User: The target is the bacterial small ribosomal subunit protein bS20.

Target sequence: MAEEYMAHSKQALKRHRQSLKRRAHNRVIKSEIKTAVRKYRETVIKGEDAAKQLPTIDSRLDRAAKNGVIPRGRANRIKGRLRKFATAAGKTKTA

Starting antibody Fv, numbered sequentially along each chain: VH: QVQLQESGPGLVKPSQTLSLSCTVSGGSVSDRGYSWSWIRQYPGKGLEWIGYIYLGGLTDYNPSLKSRITISQHTSENQFSLKLNSVTVADTAVYYCARSDALFIFSLIFDIWGQGTMVTVSS VL: QSVLTQPPSASGSPGQSVTISCTGTSSDIEDIDDASWYQHHPGKAPKLIISEDNKRASGVPDRFSGSKSGNTASLTVSGLQAEDEAEYYCSSEAGIDDQVFGGGTKLTVL

Predicted structure:
Amino acid sequence: MAEEYMAHSKQALKRHRQSLKRRAHNRVIKSEIKTAVRKYRETVIKGEDAAKQLPTIDSRLDRAAKNGVIPRGRANRIKGRLRKFATAAGKTKTA
Amino acid sequence: QVQLQESGPGLVKPSQTLSLSCTVSGGSVSDRGYSWSWIRQYPGKGLEWIGYIYLGGLTDYNPSLKSRITISQHTSENQFSLKLNSVTVADTAVYYCARSDALFIFSLIFDIWGQGTMVTVSS
Amino acid sequence: QSVLTQPPSASGSPGQSVTISCTGTSSDIEDIDDASWYQHHPGKAPKLIISEDNKRASGVPDRFSGSKSGNTASLTVSGLQAEDEAEYYCSSEAGIDDQVFGGGTKLTVL
Repeated sequence: MAEEYMAHSKQALKRHRQSLKRRAHNRVIKSEIKTAVRKYRETVIKGEDAAKQLPTIDSRLDRAAKNGVIPRGRANRIKGRLRKFATAAGKTKTA
Repeated sequence: QVQLQESGPGLVKPSQTLSLSCTVSGGSVSDRGYSWSWIRQYPGKGLEWIGYIYLGGLTDYNPSLKSRITISQHTSENQFSLKLNSVTVADTAVYYCARSDALFIFSLIFDIWGQGTMVTVSS
Repeated sequence: QSVLTQPPSASGSPGQSVTISCTGTSSDIEDIDDASWYQHHPGKAPKLIISEDNKRASGVPDRFSGSKSGNTASLTVSGLQAEDEAEYYCSSEAGIDDQVFGGGTKLTVL
């Protein structure tokens, strides 16, 4: 009885530590993606060509999706939004 | 200073289309640095983001409302608008327009809000 | 049920501190990220107080502070003043695409 209780408690602690490590790793990956997307959007807002940044951002999104950091649907939607954002900004010329 | 003001009817009958406008003053609805959102507040409850528009006709909508929403930009009037089709009593709320920095991808941050307009859906 | 949970009310006396919590309650919010806080006085436009978890918006007194830990964001209002009596809303990105808001907290200054 007491040994089974202690074993369940040790298993719970292990799962908790692994969950914390996984969440910390995922936060780093998400932060890197957010930084890259922000830089891309800054370039577009300035009216500059950001297309050269897309391969790196796409690779980070694809890797994050492959590794379960973000859902594949979200990764694909972000890629689409980046392109739609640049297209939309390009339709308006500064006076 | 940029200011936002909602306008539209306060009373709409069930099954009709709710139409609201937001007038931007002190800034431009076509500013490449900002997106423009509609948000609503239920009576006695919290806020719900409806959707945004960015220049060039780019929109994104709350998936739960997407089939009923149209957000449009009216550059000559410096306005953007919301149409919500097939309304019911559940759509009774205060409707706000708001501005957000276009740089954010995982979180919309609304730095300027309108005063809000009450819309009641009732027979 | 709200995706972000706030206490419905909070209160404090002038000069005291109050902390309002905002907790993700669904699988769509594993951690709070880029939390924002809004102050809303009835009859006025909502006002951004805190963005990016802890960044004060322009003109917001330093007695307003934000923090986060795990799936909980917190707004602390120190040195309470009568003008701080308002509704306070948190927001965060949830799930795949959507900005979500907490249900709001009515702060009463006693």

Reply: The structures and effects on binding discussed here are a model's predictions, plausible estimates rather than measurements.

User: What does heavy-chain L58→I do in the first round?

Reply: It ranks far lower. In CDR-H2, leucine lies against the target's K84, F85 and A88, whereas isoleucine keeps only K84. Heavy-chain A102 also loses contact with F85. Isoleucine branches closer to the backbone, which probably suits this stretch of helix poorly.

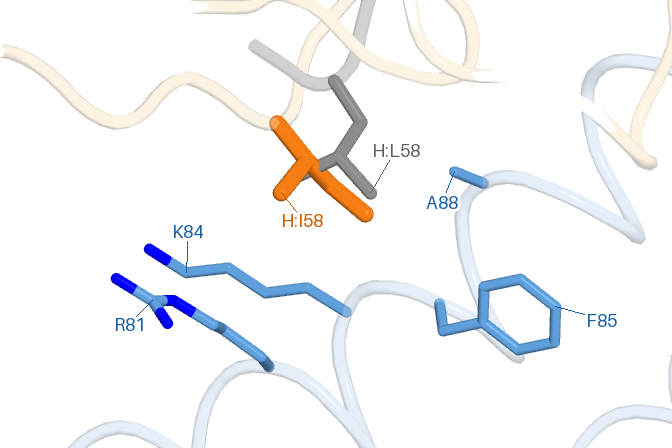
Heavy-chain L58→I beside target R81, K84, F85 and A88, with the old side chain gray, the new one orange and target residues blue. Dashes in these pictures mark polar contacts in a single prediction; a bond that most other predictions lack is treated as absent in the text.

User: And heavy-chain L103→A, in CDR-H3?

Reply: This ranks higher and becomes the template. Leucine rests on the target's R41, E42 and I45, while alanine only grazes these and R38. Elsewhere, heavy-chain R32 and Y54 gain target A89, and heavy-chain F106 gains V37. Heavy-chain R32 gives up its hydrogen bond to the V44 backbone, I105 loses target I78, and F106 loses R74. Removing bulk may let the loops settle better overall.

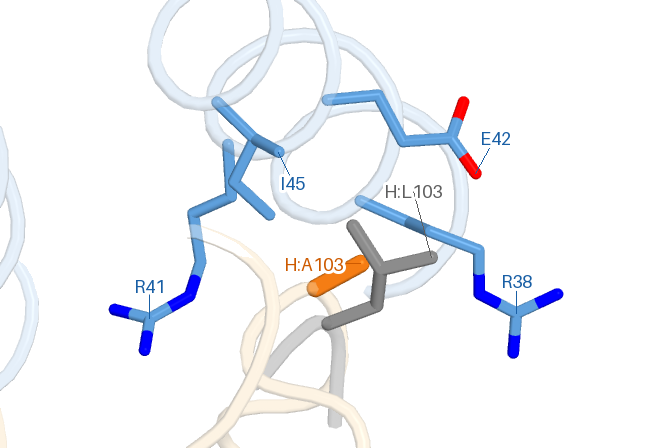
Heavy-chain L103→A with target R38, R41, E42 and I45.

User: What about its neighbor, heavy-chain F104→W?

Reply: The ranking is about the same, so the template stays. Either ring lies against target R38, as aromatic groups often do with arginine. The salt bridge from light-chain E52 to R38 disappears, with no evident net cost.

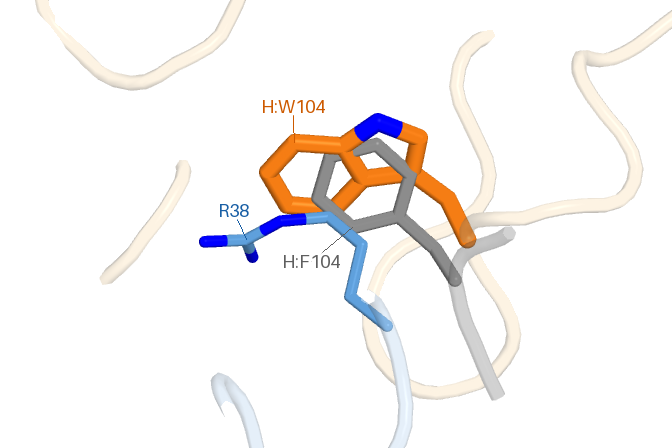
Heavy-chain F104→W with target R38.

User: How does heavy-chain Y54→R / light-chain D31→Y fare?

Reply: It ranks far lower, and the model cannot place the binder reliably, so there are no new contacts to interpret. In the template, heavy-chain Y54 covers the target's F85, A88 and A89, and light-chain D31, in CDR-L1, forms a salt bridge with R27. Putting a charge on a nonpolar patch could hurt, as could removing an acid beside a basic target; the pair does not separate these effects.

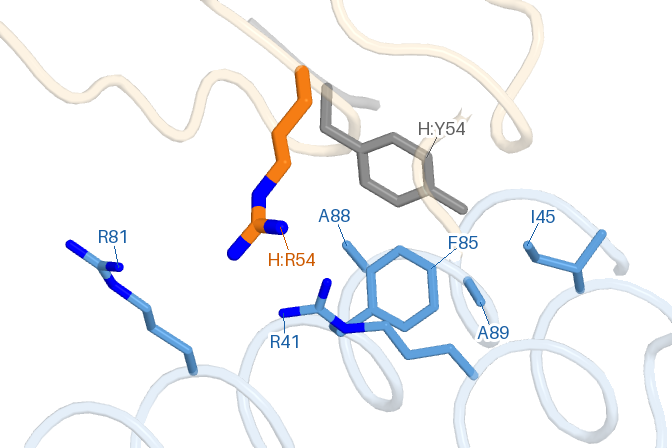
Heavy-chain Y54→R with nearby target residues, including F85, A88 and A89.

User: What happens with heavy-chain F106→Y?

Reply: It ranks level with the template and is not kept. Tyrosine preserves this CDR-H3 residue's contacts with target K34, V37 and I78, and its hydroxyl adds no apparent interaction.

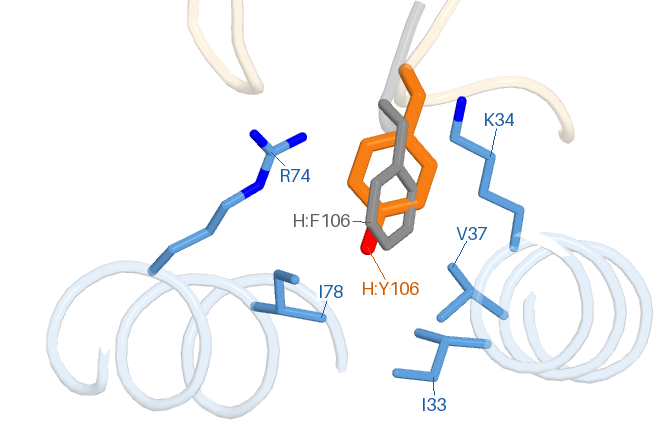
Heavy-chain F106→Y with target I33, K34, V37, R74 and I78.

User: And heavy-chain L58→T / A103→S?

Reply: Together they rank far lower. Threonine only skims target K84, F85 and A88, while serine remains as peripheral as alanine. Heavy-chain Y54 loses A89 and F106 loses V37, although heavy-chain L55 gains A88 and A89 and light-chain I96 gains R74. Threonine branches near the backbone like isoleucine, so I suspect position 58, but serine may contribute.

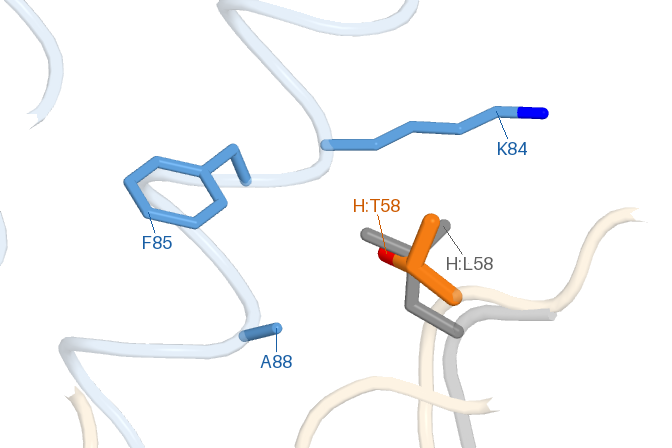
Heavy-chain L58→T with target K84, F85 and A88.

User: What comes of heavy-chain L55→W / light-chain E52→Q?

Reply: The design ranks far lower. In CDR-H2, tryptophan retains leucine's contact with target T92 and adds a hydrogen bond to it. In CDR-L2, glutamine loses the salt bridge to R38 and finds no stable partner. That bridge also vanishes with heavy-chain F104→W without harm, so it is an incomplete explanation. The lost charge, the bulky ring or both may be responsible.

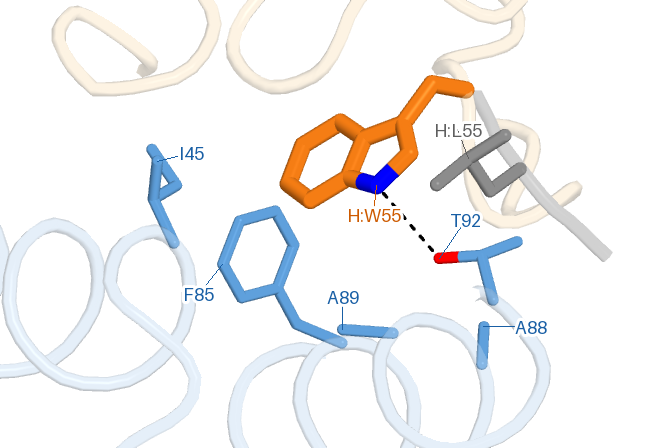
Heavy-chain L55→W with nearby target residues, including A88, A89 and T92.

User: How about heavy-chain A102→Q / F106→Q?

Reply: These substitutions rank far below the template. At CDR-H3 position 102, glutamine keeps the backbone hydrogen bond to target R41 and the contact with F85. At 106, it loses V37 and merely brushes K34 and I78. Replacing a ring with a polar amide on this largely nonpolar surface is the likelier cause, though neither substitution is isolated.

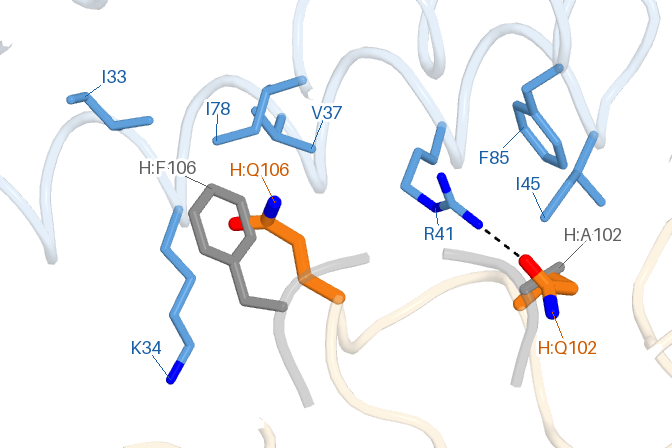
Heavy-chain A102→Q / F106→Q with target residues including K34, V37, R41, I78 and F85.

User: Does heavy-chain G33→K, in CDR-H1, change anything?

Reply: The ranking hardly moves. Lysine lies along target I45, which glycine scarcely reaches, but the added contact brings no clear advantage, and glycine stays.

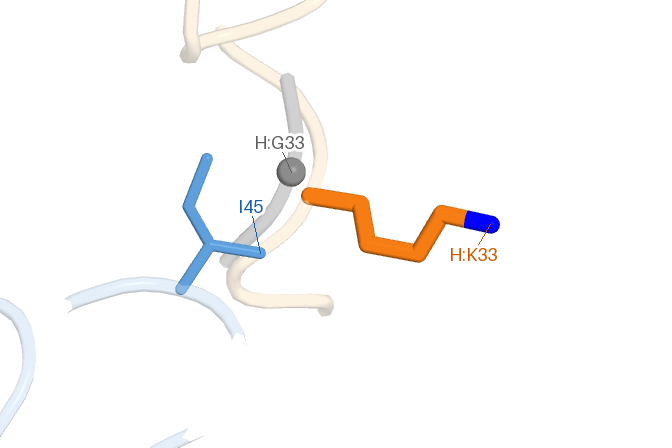
Heavy-chain G33→K with target I45.

User: And heavy-chain L55→M?

Reply: It ranks about the same and is not adopted. Methionine contacts target A89 in place of T92. Light-chain D97 gains contact with R81, while heavy-chain F106 loses V37, so the shifts may roughly cancel.

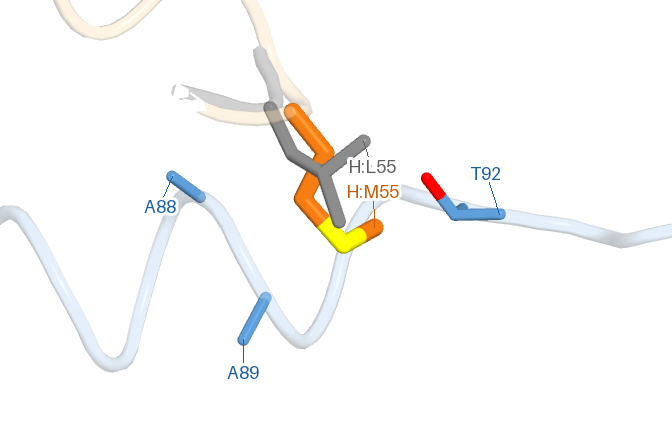
Heavy-chain L55→M with target A88, A89 and T92.

User: What does heavy-chain F106→L do?

Reply: It ranks lower. Leucine still meets target K34, V37 and I78, so the contacts alone do not explain the drop. Since tyrosine is tolerated here, a broad aromatic face probably covers the site better than a smaller aliphatic group.

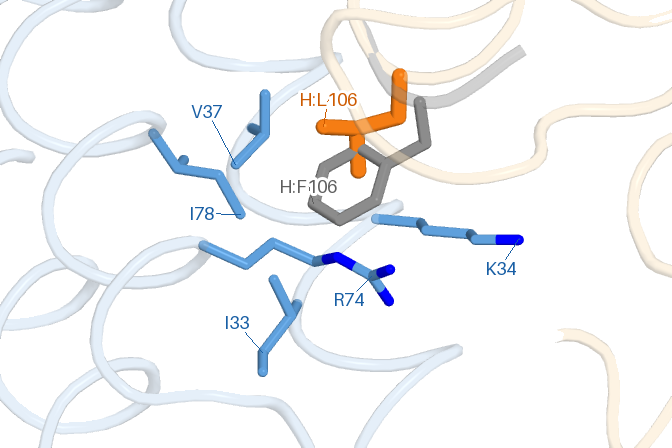
Heavy-chain F106→L with target I33, K34, V37, R74 and I78.

User: And the same substitution at another position, heavy-chain F104→L?

Reply: Here the ranking is essentially unchanged, and the template stands. Leucine rests against target R38 as phenylalanine does, suggesting that this position needs no ring.

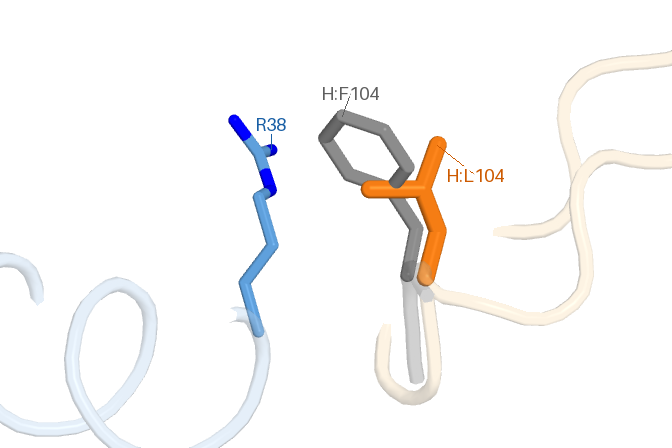
Heavy-chain F104→L with target R38.

User: How does heavy-chain D60→N / I105→L turn out?

Reply: The pair ranks higher and becomes the new template. In CDR-H3, leucine keeps isoleucine's contacts with target V37 and R41 and also reaches I78. In CDR-H2, asparagine only grazes R81, which aspartate lies against. Heavy-chain R32 gains a hydrogen bond to the target's K46 backbone. Leucine's better reach between the helices is a plausible reason, but the credit belongs to the pair.

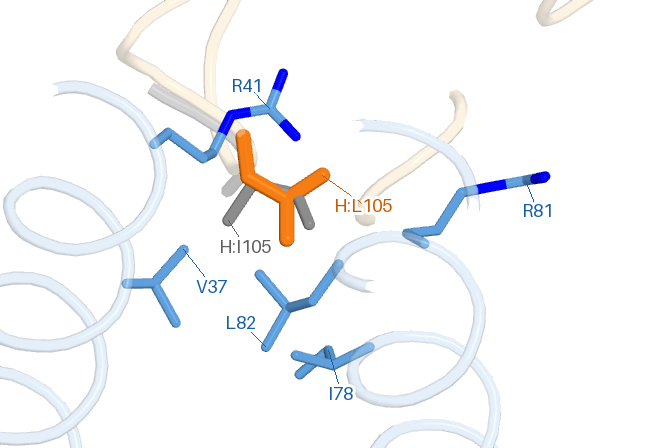
Heavy-chain I105→L with target V37, R41, I78, R81 and L82.

User: What about heavy-chain F104→Y / light-chain I96→V?

Reply: It ranks on a par with the new template, which stays. Tyrosine keeps the contact with target R38. In CDR-L3, the shorter valine holds on to I78 but trades R77 and R81 for R74, apparently an acceptable exchange.

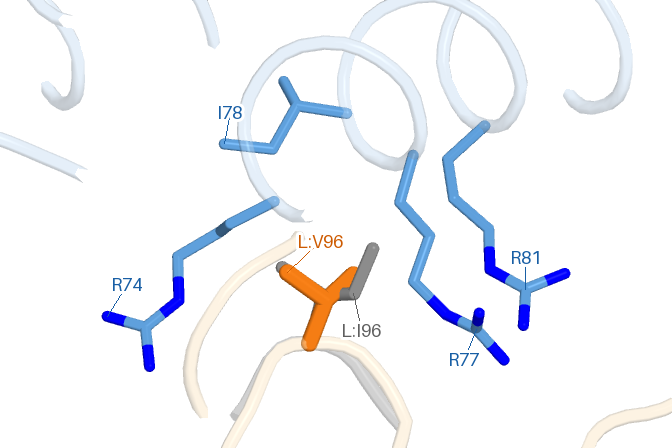
Light-chain I96→V with target R74, R77, I78 and R81.

User: And heavy-chain L55→F?

Reply: There is no real change in rank, so leucine remains. Like methionine, phenylalanine contacts target A89 instead of T92. Heavy-chain R32 loses its contact with I45 and its hydrogen bonds to the I45 and K46 backbone, bonding to the A89 backbone instead. This edge of the interface seems able to rearrange.

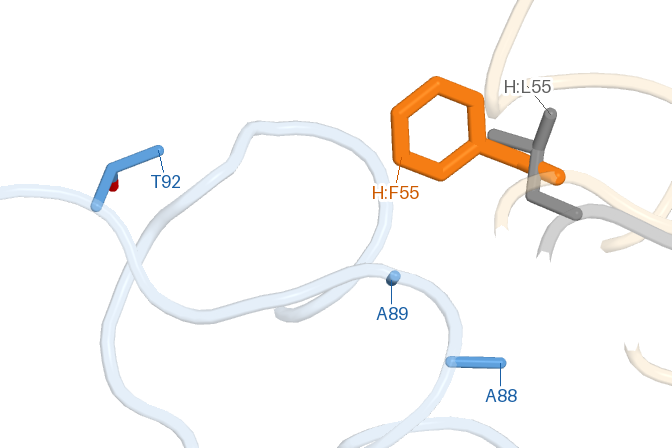
Heavy-chain L55→F with target A88, A89 and T92.

User: What does heavy-chain G33→R / F104→Y give?

Reply: It ranks about the same and is not carried forward. Arginine forms a salt bridge with target E42 and leans on I45, where glycine makes little contact. Tyrosine stays against R38 and adds a hydrogen bond to it, and heavy-chain A103 gains closer contact with E42. The new polar interactions may only repay the cost of displacing water.

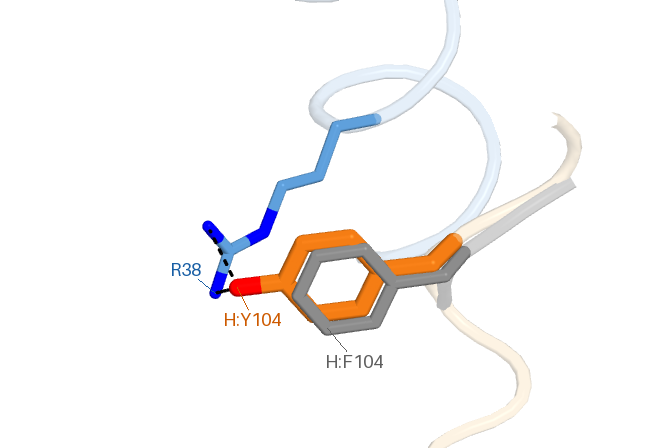
Heavy-chain F104→Y with target R38.

User: Which design is best overall?

Reply: The one carrying heavy-chain D60→N / L103→A / I105→L. It ranks higher than the starting design, and its interface is predicted with confidence.

Final sequence: VH: QVQLQESGPGLVKPSQTLSLSCTVSGGSVSDRGYSWSWIRQYPGKGLEWIGYIYLGGLTNYNPSLKSRITISQHTSENQFSLKLNSVTVADTAVYYCARSDAAFLFSLIFDIWGQGTMVTVSS VL: QSVLTQPPSASGSPGQSVTISCTGTSSDIEDIDDASWYQHHPGKAPKLIISEDNKRASGVPDRFSGSKSGNTASLTVSGLQAEDEAEYYCSSEAGIDDQVFGGGTKLTVL

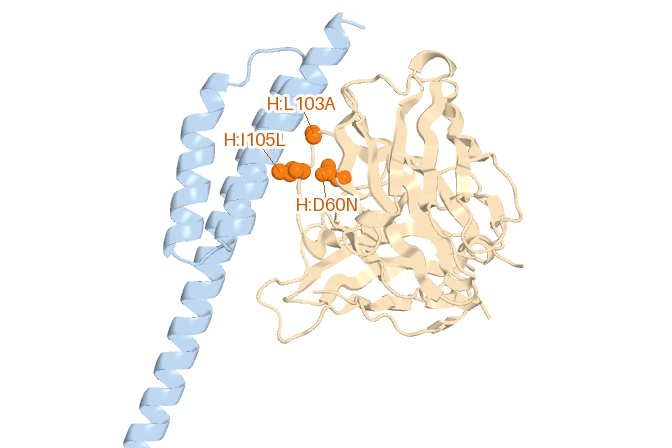
The whole final complex, with the target pale blue, the binder pale orange and the side chains that differ from the start as orange spheres.

User: What does this target want from a binder?

Reply: The predictions favor well-fitted nonpolar side chains on two helical patches. Around target K34, V37 and I78, they favor an aromatic residue at heavy-chain 106, alongside leucine at 105, which is supported only together with asparagine at 60. Around target K84, F85, A88 and A89, they favor keeping heavy-chain L58 and Y54, though the evidence for Y54 comes from a paired change. Heavy-chain 103 does better with alanine than leucine, next to the backbone hydrogen bond from A102 to target R41.

Light-chain acids complement the basic surface in the final model: D31 pairs with target R23 and R27, D33 and D34 with K34, E52 with R38, and D97 with R81. Keeping them seems prudent, although none is substituted alone. Heavy-chain 33 and 104 and light-chain 96 are more forgiving, and heavy-chain 55 accepts methionine or phenylalanine.

The predictions argue against branching near the backbone at heavy-chain 58, against losing the ring at 106 and, less certainly, against polar or charged replacements on the nonpolar patches. Extra hydrogen bonds or salt bridges at the edges do not in themselves promise stronger predicted binding.